Researcher: The target is the FDX-ACB domain of the phenylalanine--tRNA ligase beta subunit from Mycoplasmoides gallisepticum: DHYQEVTRDITFQLKNEVDFNSFINVINSFNKLSKWEIISIFDATNQIDTNKTYQPTKYTVRCYLKQGDKTYTTKEINQIFDELIDLMKTKQILI

The starting design is a nanobody, numbered sequentially along its chain: QVQLQESGGGLVQAGGSLRLSCAASGNIFIIVYIGWYRQAPGKEREFVAAISTDGDIIYADSVKGRFTISRDNAKNTVYLQMNSLKPEDTAVYYCASLSGYYWGQGTQVTVSS

A model of the two together, with the target as the first chain:
Amino acid sequence: DHYQEVTRDITFQLKNEVDFNSFINVINSFNKLSKWEIISIFDATNQIDTNKTYQPTKYTVRCYLKQGDKTYTTKEINQIFDELIDLMKTKQILI
Amino acid sequence: QVQLQESGGGLVQAGGSLRLSCAASGNIFIIVYIGWYRQAPGKEREFVAAISTDGDIIYADSVKGRFTISRDNAKNTVYLQMNSLKPEDTAVYYCASLSGYYWGQGTQVTVSS
Repeated sequence: DHYQEVTRDITFQLKNEVDFNSFINVINSFNKLSKWEIISIFDATNQIDTNKTYQPTKYTVRCYLKQGDKTYTTKEINQIFDELIDLMKTKQILI
Repeated sequence: QVQLQESGGGLVQAGGSLRLSCAASGNIFIIVYIGWYRQAPGKEREFVAAISTDGDIIYADSVKGRFTISRDNAKNTVYLQMNSLKPEDTAVYYCASLSGYYWGQGTQVTVSS
């Protein structure tokens, strides 16, 4: 199989009450990914600690799509990731 | 090829402390976050903590404030300091990449009451 690997980086914020295990369980339940990896965490709160307005931590996840029997169109890719985002929102994971 | 090797497991009384180590070798440049999962008998494997090469840390809620993860990049070793241990922390602890693509063989931690 020589189809080019399809990846999408998603940057998001988790709700404060969400245990990271919940994120892991939800993303692993989305069966259209072959794997995923967090490639960065950005935490702007490392600035001066004076109770200034906190900017929530941002996570960037690289998602790898499972190979199909064809090359995905841009529309198909967008639909897959809309489904992932909708799943995470339905499961109360994302802000 | 990445190899992860745990050490430091054992038997400890409730309220006690234990420190786990995970030595990473091989093509470790492909792993940004290394950390720990655990699995108790009859339960699903769960994420515990992870740390990046830059020192960014993620903890599961169940261990926040009791466990501390750290990393020595010169030794390619990740440490899990486990304090205030409870019988519920009894499990096989696995060193792993955050997504679970690479795994160590596991080390048993048993917390007696």

How does it sit?

Modeller: It covers a helix and neighbouring strands. Binder Tyr33, Phe47, Ile58 and Leu98 lie over a hydrophobic patch of target Phe20, Ile24, Ile38 and Ile41. Binder Ser99 meets target Trp36, and binder Asp61 meets target Asp19. Structures and mutation effects alike are computed predictions, not measurements.

Researcher: Take binder Ile58 to Thr, Tyr59 to Met and Ser99 to Arg together. Ile58 rests on target Phe20 and Ile41, Tyr59 grazes target Asp19 and Phe20, and Ser99 hydrogen-bonds to the target's Trp36 backbone.

Modeller: Predicted affinity is far lower, with no reliable pose. Lost hydrophobic surface or crowding by arginine could be responsible, but the mutations can't be separated.

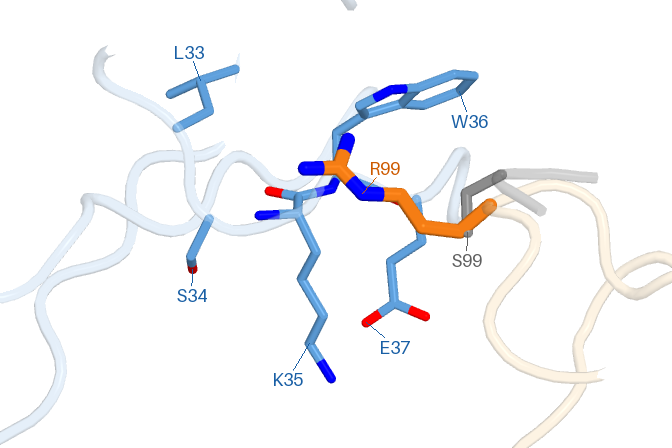
Ser99 to Arg overlaid on the parent's pose near target Lys35, Trp36 and Glu37, with the old side chain gray, the new orange and the target blue. The close-ups each come from a single predicted structure, whose polar contacts are dashed; the text counts only contacts that most of the models share.

Researcher: What about Tyr33 to Trp, in CDR1? The tyrosine lies against target Ile38 and Ile41.

Modeller: It is predicted to be helpful, and this mutant becomes the parent sequence. Tryptophan keeps that packing and hydrogen-bonds to the Ile38 backbone. Its broad ring, carrying an NH donor, probably suits a strand offering both hydrocarbon and exposed backbone.

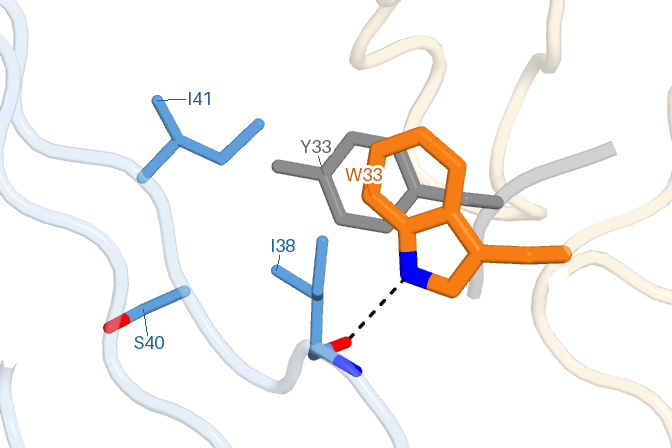
Tyr33 to Trp beside target Ile38, Ser40 and Ile41.

Researcher: And Thr53 to Asn, in CDR2, where threonine has no consistent target contact?

Modeller: That is predicted to be harmless, without a gain, so the parent stays. Asparagine doesn't engage the target either.

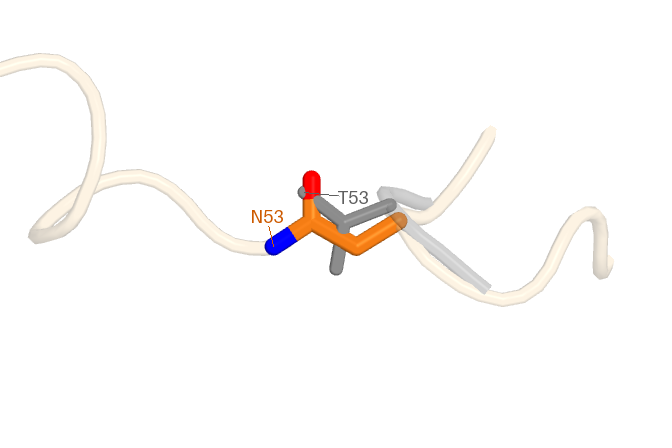
Thr53 to Asn, with no target residue near enough to draw.

Researcher: Consider Ile30 to Phe, Val32 to Leu and Ser99 to Lys. The first two brush target Glu37, while Ser99 sits against target Trp36.

Modeller: The predicted effect is strongly negative, and the binder can't be placed confidently. A long, charged residue at 99 is again a suspect, though again it isn't isolated.

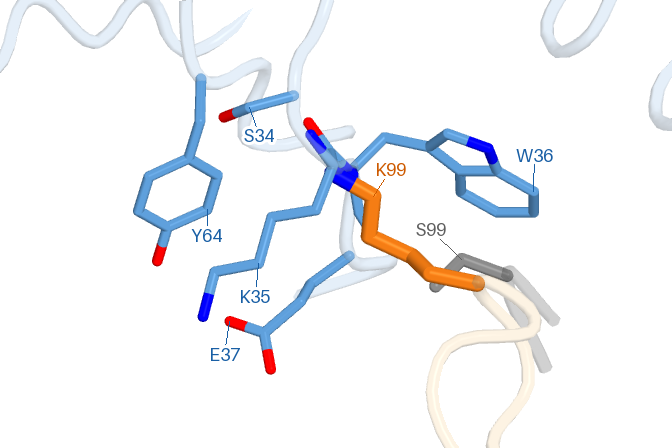
Ser99 to Lys overlaid on the parent's pose near target Lys35, Trp36 and Glu37.

Researcher: How about Val32 to Tyr, Ile34 to Leu and Asp56 to Glu? Val32 skims target Glu37, Ile34 makes no regular contact, and Asp56 just reaches target Ile41.

Modeller: Predicted affinity is higher, and all three enter the parent sequence. Binder Glu56 hydrogen-bonds to the target's Ile41 backbone, perhaps through its longer reach. Tyr32 lightly touches target Glu37 and Ile38, Leu34 stays clear, and binder Ile58 gains contact with target Tyr59. The credit belongs to the set.

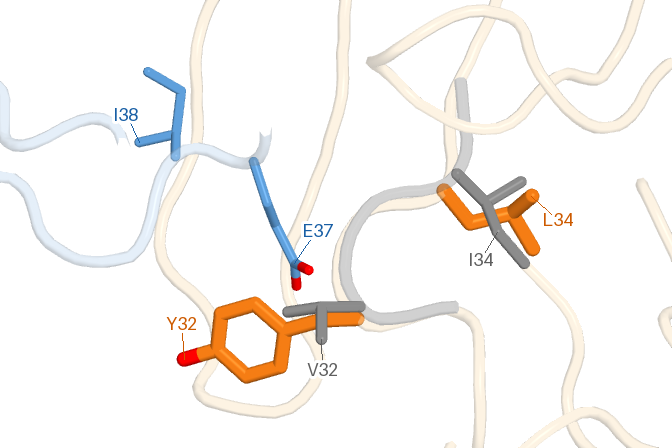
Val32 to Tyr and Ile34 to Leu, with target Glu37 and Ile38.

Researcher: Now Ile57 to Leu, Leu98 to Lys and Ser99 to Gly. Ile57 grazes target Ile41, Leu98 nestles against target Phe20, Trp36 and Ile38, and Ser99 adjoins Trp36.

Modeller: The combination is predicted to be very harmful, leaving no dependable pose. Lysine would put a charge into a hydrophobic patch, and glycine may loosen CDR3, but neither is tested alone.

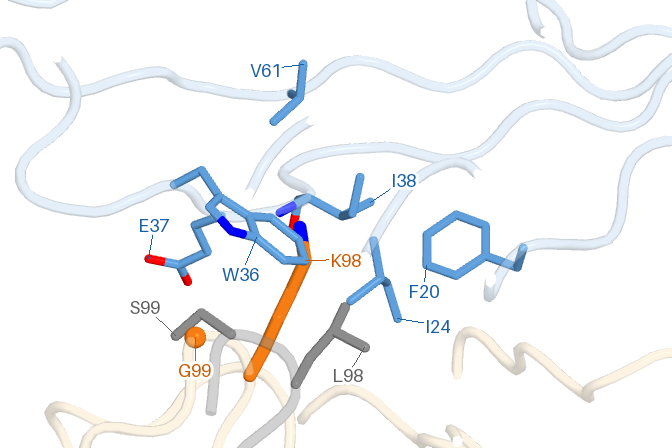
Leu98 to Lys and Ser99 to Gly overlaid on the parent's pose near target Phe20, Trp36 and Ile38.

Researcher: What does Tyr32 to Asp do? The tyrosine only brushes target Glu37 and Ile38.

Modeller: Predicted affinity is much lower, and the pose becomes uncertain. Such light contacts hardly explain that, though aspartate might be repelled by target Glu37.

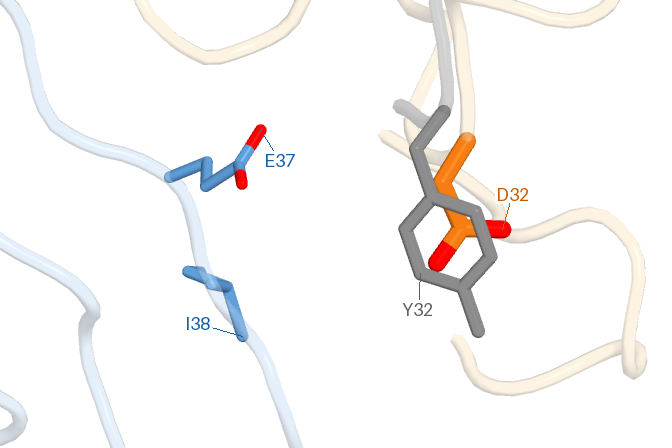
Tyr32 to Asp beside target Glu37 and Ile38.

Researcher: Suppose we take Trp33 to Tyr, the starting residue. Tryptophan covers target Ile38 and Ile41 and bonds to the Ile38 backbone.

Modeller: The predicted effect is sharply negative, with no convincing placement. The starting design has a pose with tyrosine here, so the changes at 32, 34 and 56 may make the binder more dependent on tryptophan.

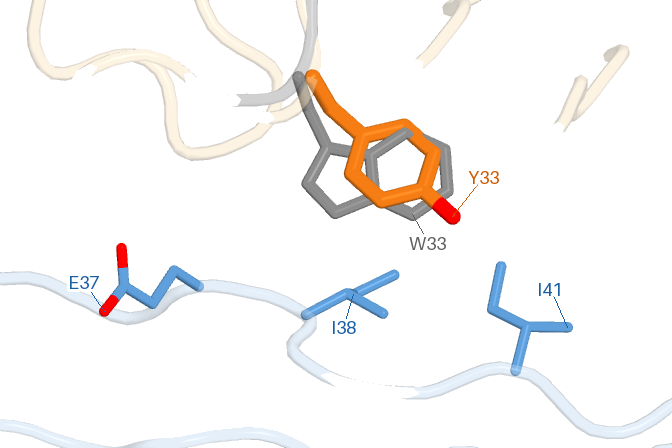
Trp33 to Tyr near target Glu37, Ile38 and Ile41.

Researcher: And Trp33 to Tyr alongside Tyr32 to Asn and Ser99 to Gly? Those positions meet the target's two strand isoleucines, its Glu37 and its Trp36.

Modeller: Predicted affinity is far lower, again without a trustworthy pose. Tyrosine at 33 causes such a drop alone, so we learn little about the other two.

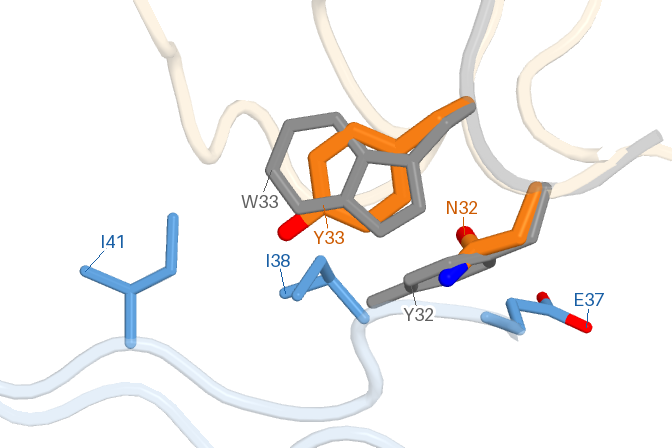
Trp33 to Tyr and Tyr32 to Asn overlaid on the parent's pose near target Glu37, Ile38 and Ile41.

Researcher: What about Tyr101 to Leu, in CDR3? The tyrosine has no persistent target contact.

Modeller: The predicted effect is positive, and the parent sequence now includes it. Leucine settles against target Lys35, probably using the hydrocarbon stretch of the lysine side chain.

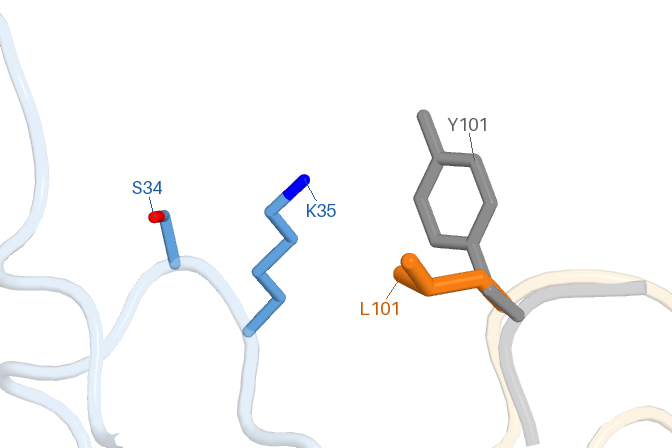
Tyr101 to Leu beside target Ser34 and Lys35.

Researcher: Take Tyr32 to Phe, Leu98 to Gly and Leu101 to Val. Tyr32 skims target Glu37 and Ile38, Leu98 contacts target Trp36 and Ile38, and Leu101 meets target Lys35.

Modeller: Together they are predicted to be severely harmful, and no clear pose emerges. Glycine removes a hydrophobic side chain from the interface, a plausible cause, though the others may contribute.

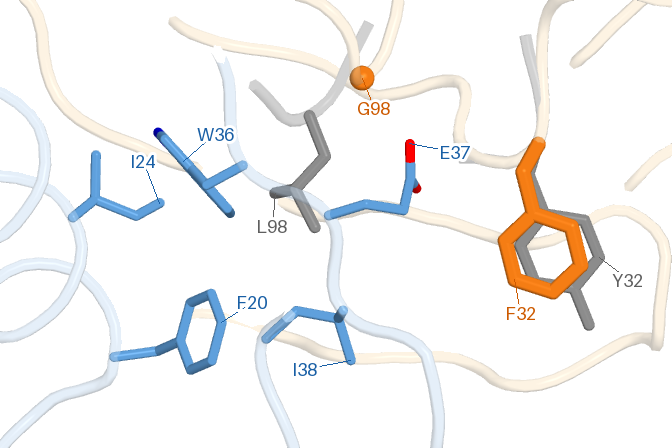
Leu98 to Gly and Tyr32 to Phe overlaid on the parent's pose near target Trp36, Glu37 and Ile38.

Researcher: How does Ser99 to Val fare alone, where serine lies against target Trp36?

Modeller: Predicted affinity is much lower, with no settled pose. Even a modest branched side chain may crowd this spot or distort the loop.

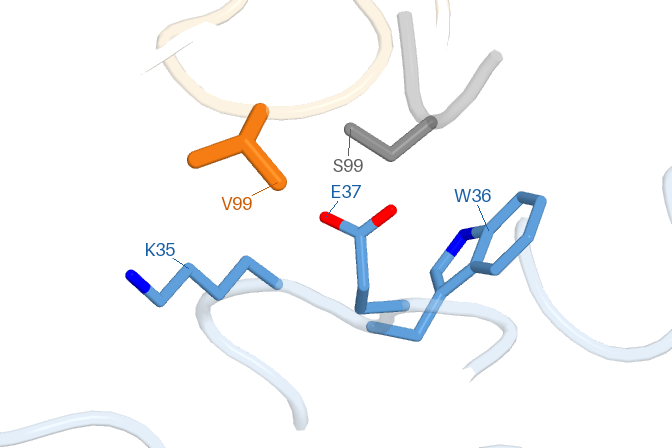
Ser99 to Val overlaid on the parent's pose near target Lys35, Trp36 and Glu37.

Researcher: And Leu101 to Val by itself? Leucine leans on target Lys35.

Modeller: It is predicted to be harmful. The Lys35 contact goes, as does packing of binder Tyr37 on target Ile24 and binder Ile58 on target Tyr59. Valine seems too short, while the original tyrosine also misses Lys35, so shape probably matters along with length.

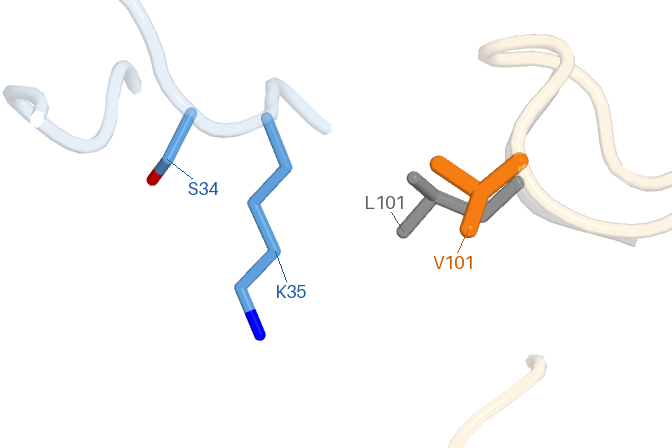
Leu101 to Val beside target Ser34 and Lys35.

Researcher: What of Ile58 to Leu? Isoleucine touches target Phe20, Ile41 and Tyr59.

Modeller: The predicted effect is negative. Leucine keeps Phe20 and Ile41 but loses target Tyr59, although binder Trp33 picks up target Glu37. The two side chains are the same size, so branching probably decides the fit.

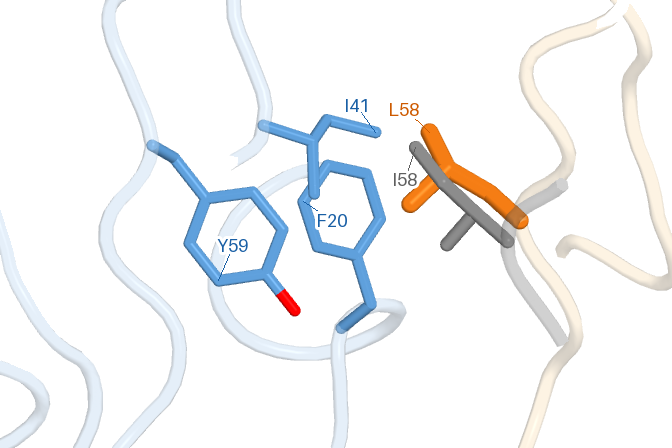
Ile58 to Leu among target Phe20, Ile41 and Tyr59.

Researcher: Then Ser99 to Leu, at the contact with target Trp36?

Modeller: Predicted affinity is far lower, and the placement is unreliable. As with valine, there may be too little room, or the loop may need serine's hydroxyl.

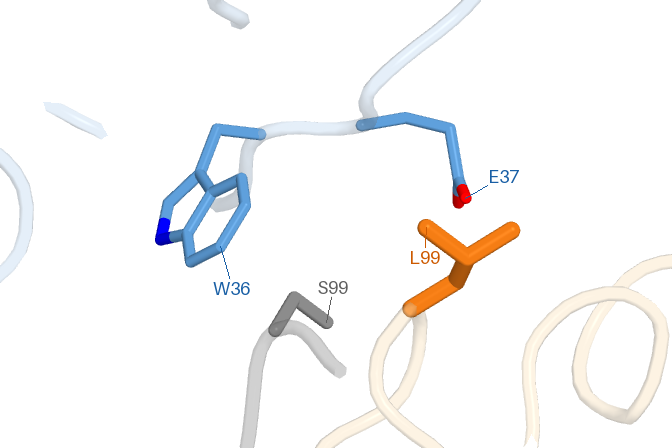
Ser99 to Leu overlaid on the parent's pose near target Trp36 and Glu37.

Researcher: How about Trp33 to Met, where the ring packs against target Ile38 and Ile41 and bonds to the backbone?

Modeller: That is predicted to be harmful, though less so than tyrosine. Methionine keeps both isoleucine contacts but lacks the hydrogen bond. Binder Tyr32 gains target Ile39 and Ser40, and binder Glu56 packs against target Ile41, while binder Tyr37 loses target Ile24. A flexible chain may adapt where tyrosine can't, without matching tryptophan.

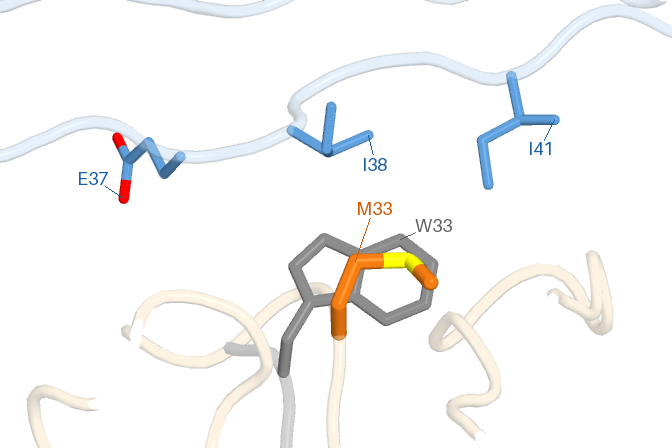
Trp33 to Met near target Glu37, Ile38 and Ile41.

Researcher: And Ile58 to Trp, amid target Phe20, Ile41 and Tyr59?

Modeller: The predicted effect is strongly negative, with no credible pose. The ring is probably too bulky for a site sensitive even to leucine.

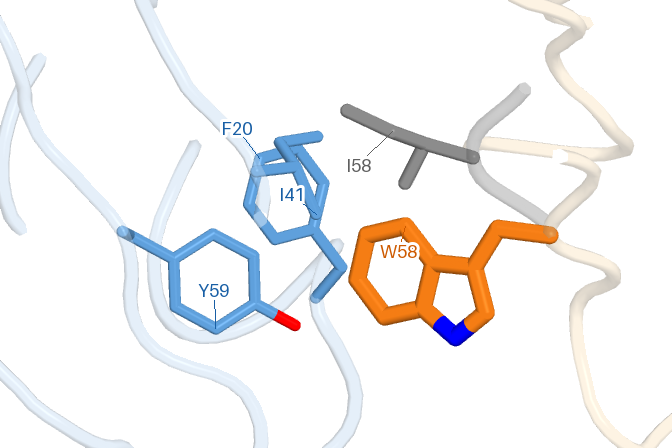
Ile58 to Trp among target Phe20, Ile41 and Tyr59.

Researcher: Which design comes out best?

Modeller: The one carrying Val32 to Tyr, Tyr33 to Trp, Ile34 to Leu, Asp56 to Glu and Tyr101 to Leu. Its predicted affinity is far higher than the starting design's, though confidence in the interface is only moderate. Its sequence is: QVQLQESGGGLVQAGGSLRLSCAASGNIFIIYWLGWYRQAPGKEREFVAAISTDGEIIYADSVKGRFTISRDNAKNTVYLQMNSLKPEDTAVYYCASLSGLYWGQGTQVTVSS

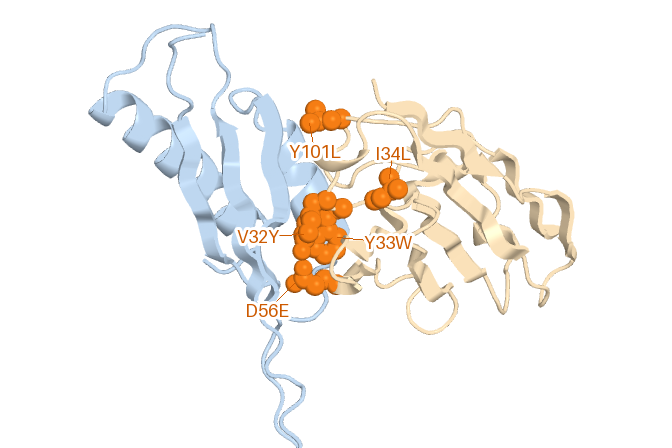
The final complex, with the target pale blue, the binder pale orange and side chains that differ from the start as orange spheres.

Researcher: So what does this target want from a binder?

Modeller: The predictions favor closely fitted hydrophobic side chains with some backbone hydrogen bonding. They prefer tryptophan at binder position 33, covering target Ile38 and Ile41 and bonding to the strand, isoleucine at 58 against target Phe20, Ile41 and Tyr59, and leucine at 101 against target Lys35. Beside target Trp36, they favor keeping the small, polar Ser99 and the hydrophobic Leu98, although Leu98 is never changed alone.

The binder's framework contributes too, untested by mutation. Its Tyr37 and Phe47 cover the target helix at Ile24, with Phe47 also reaching Phe20 and making a backbone hydrogen bond with Asn21. Binder Asp61 makes one with target Asp19, despite their like charges.

On the binder, the predictions argue against aspartate at 32, tyrosine or methionine at 33, leucine or tryptophan at 58, larger hydrophobic residues at 99, and valine at 101. Even conservative swaps can lower predicted affinity here, so shape seems to matter as much as hydrophobicity.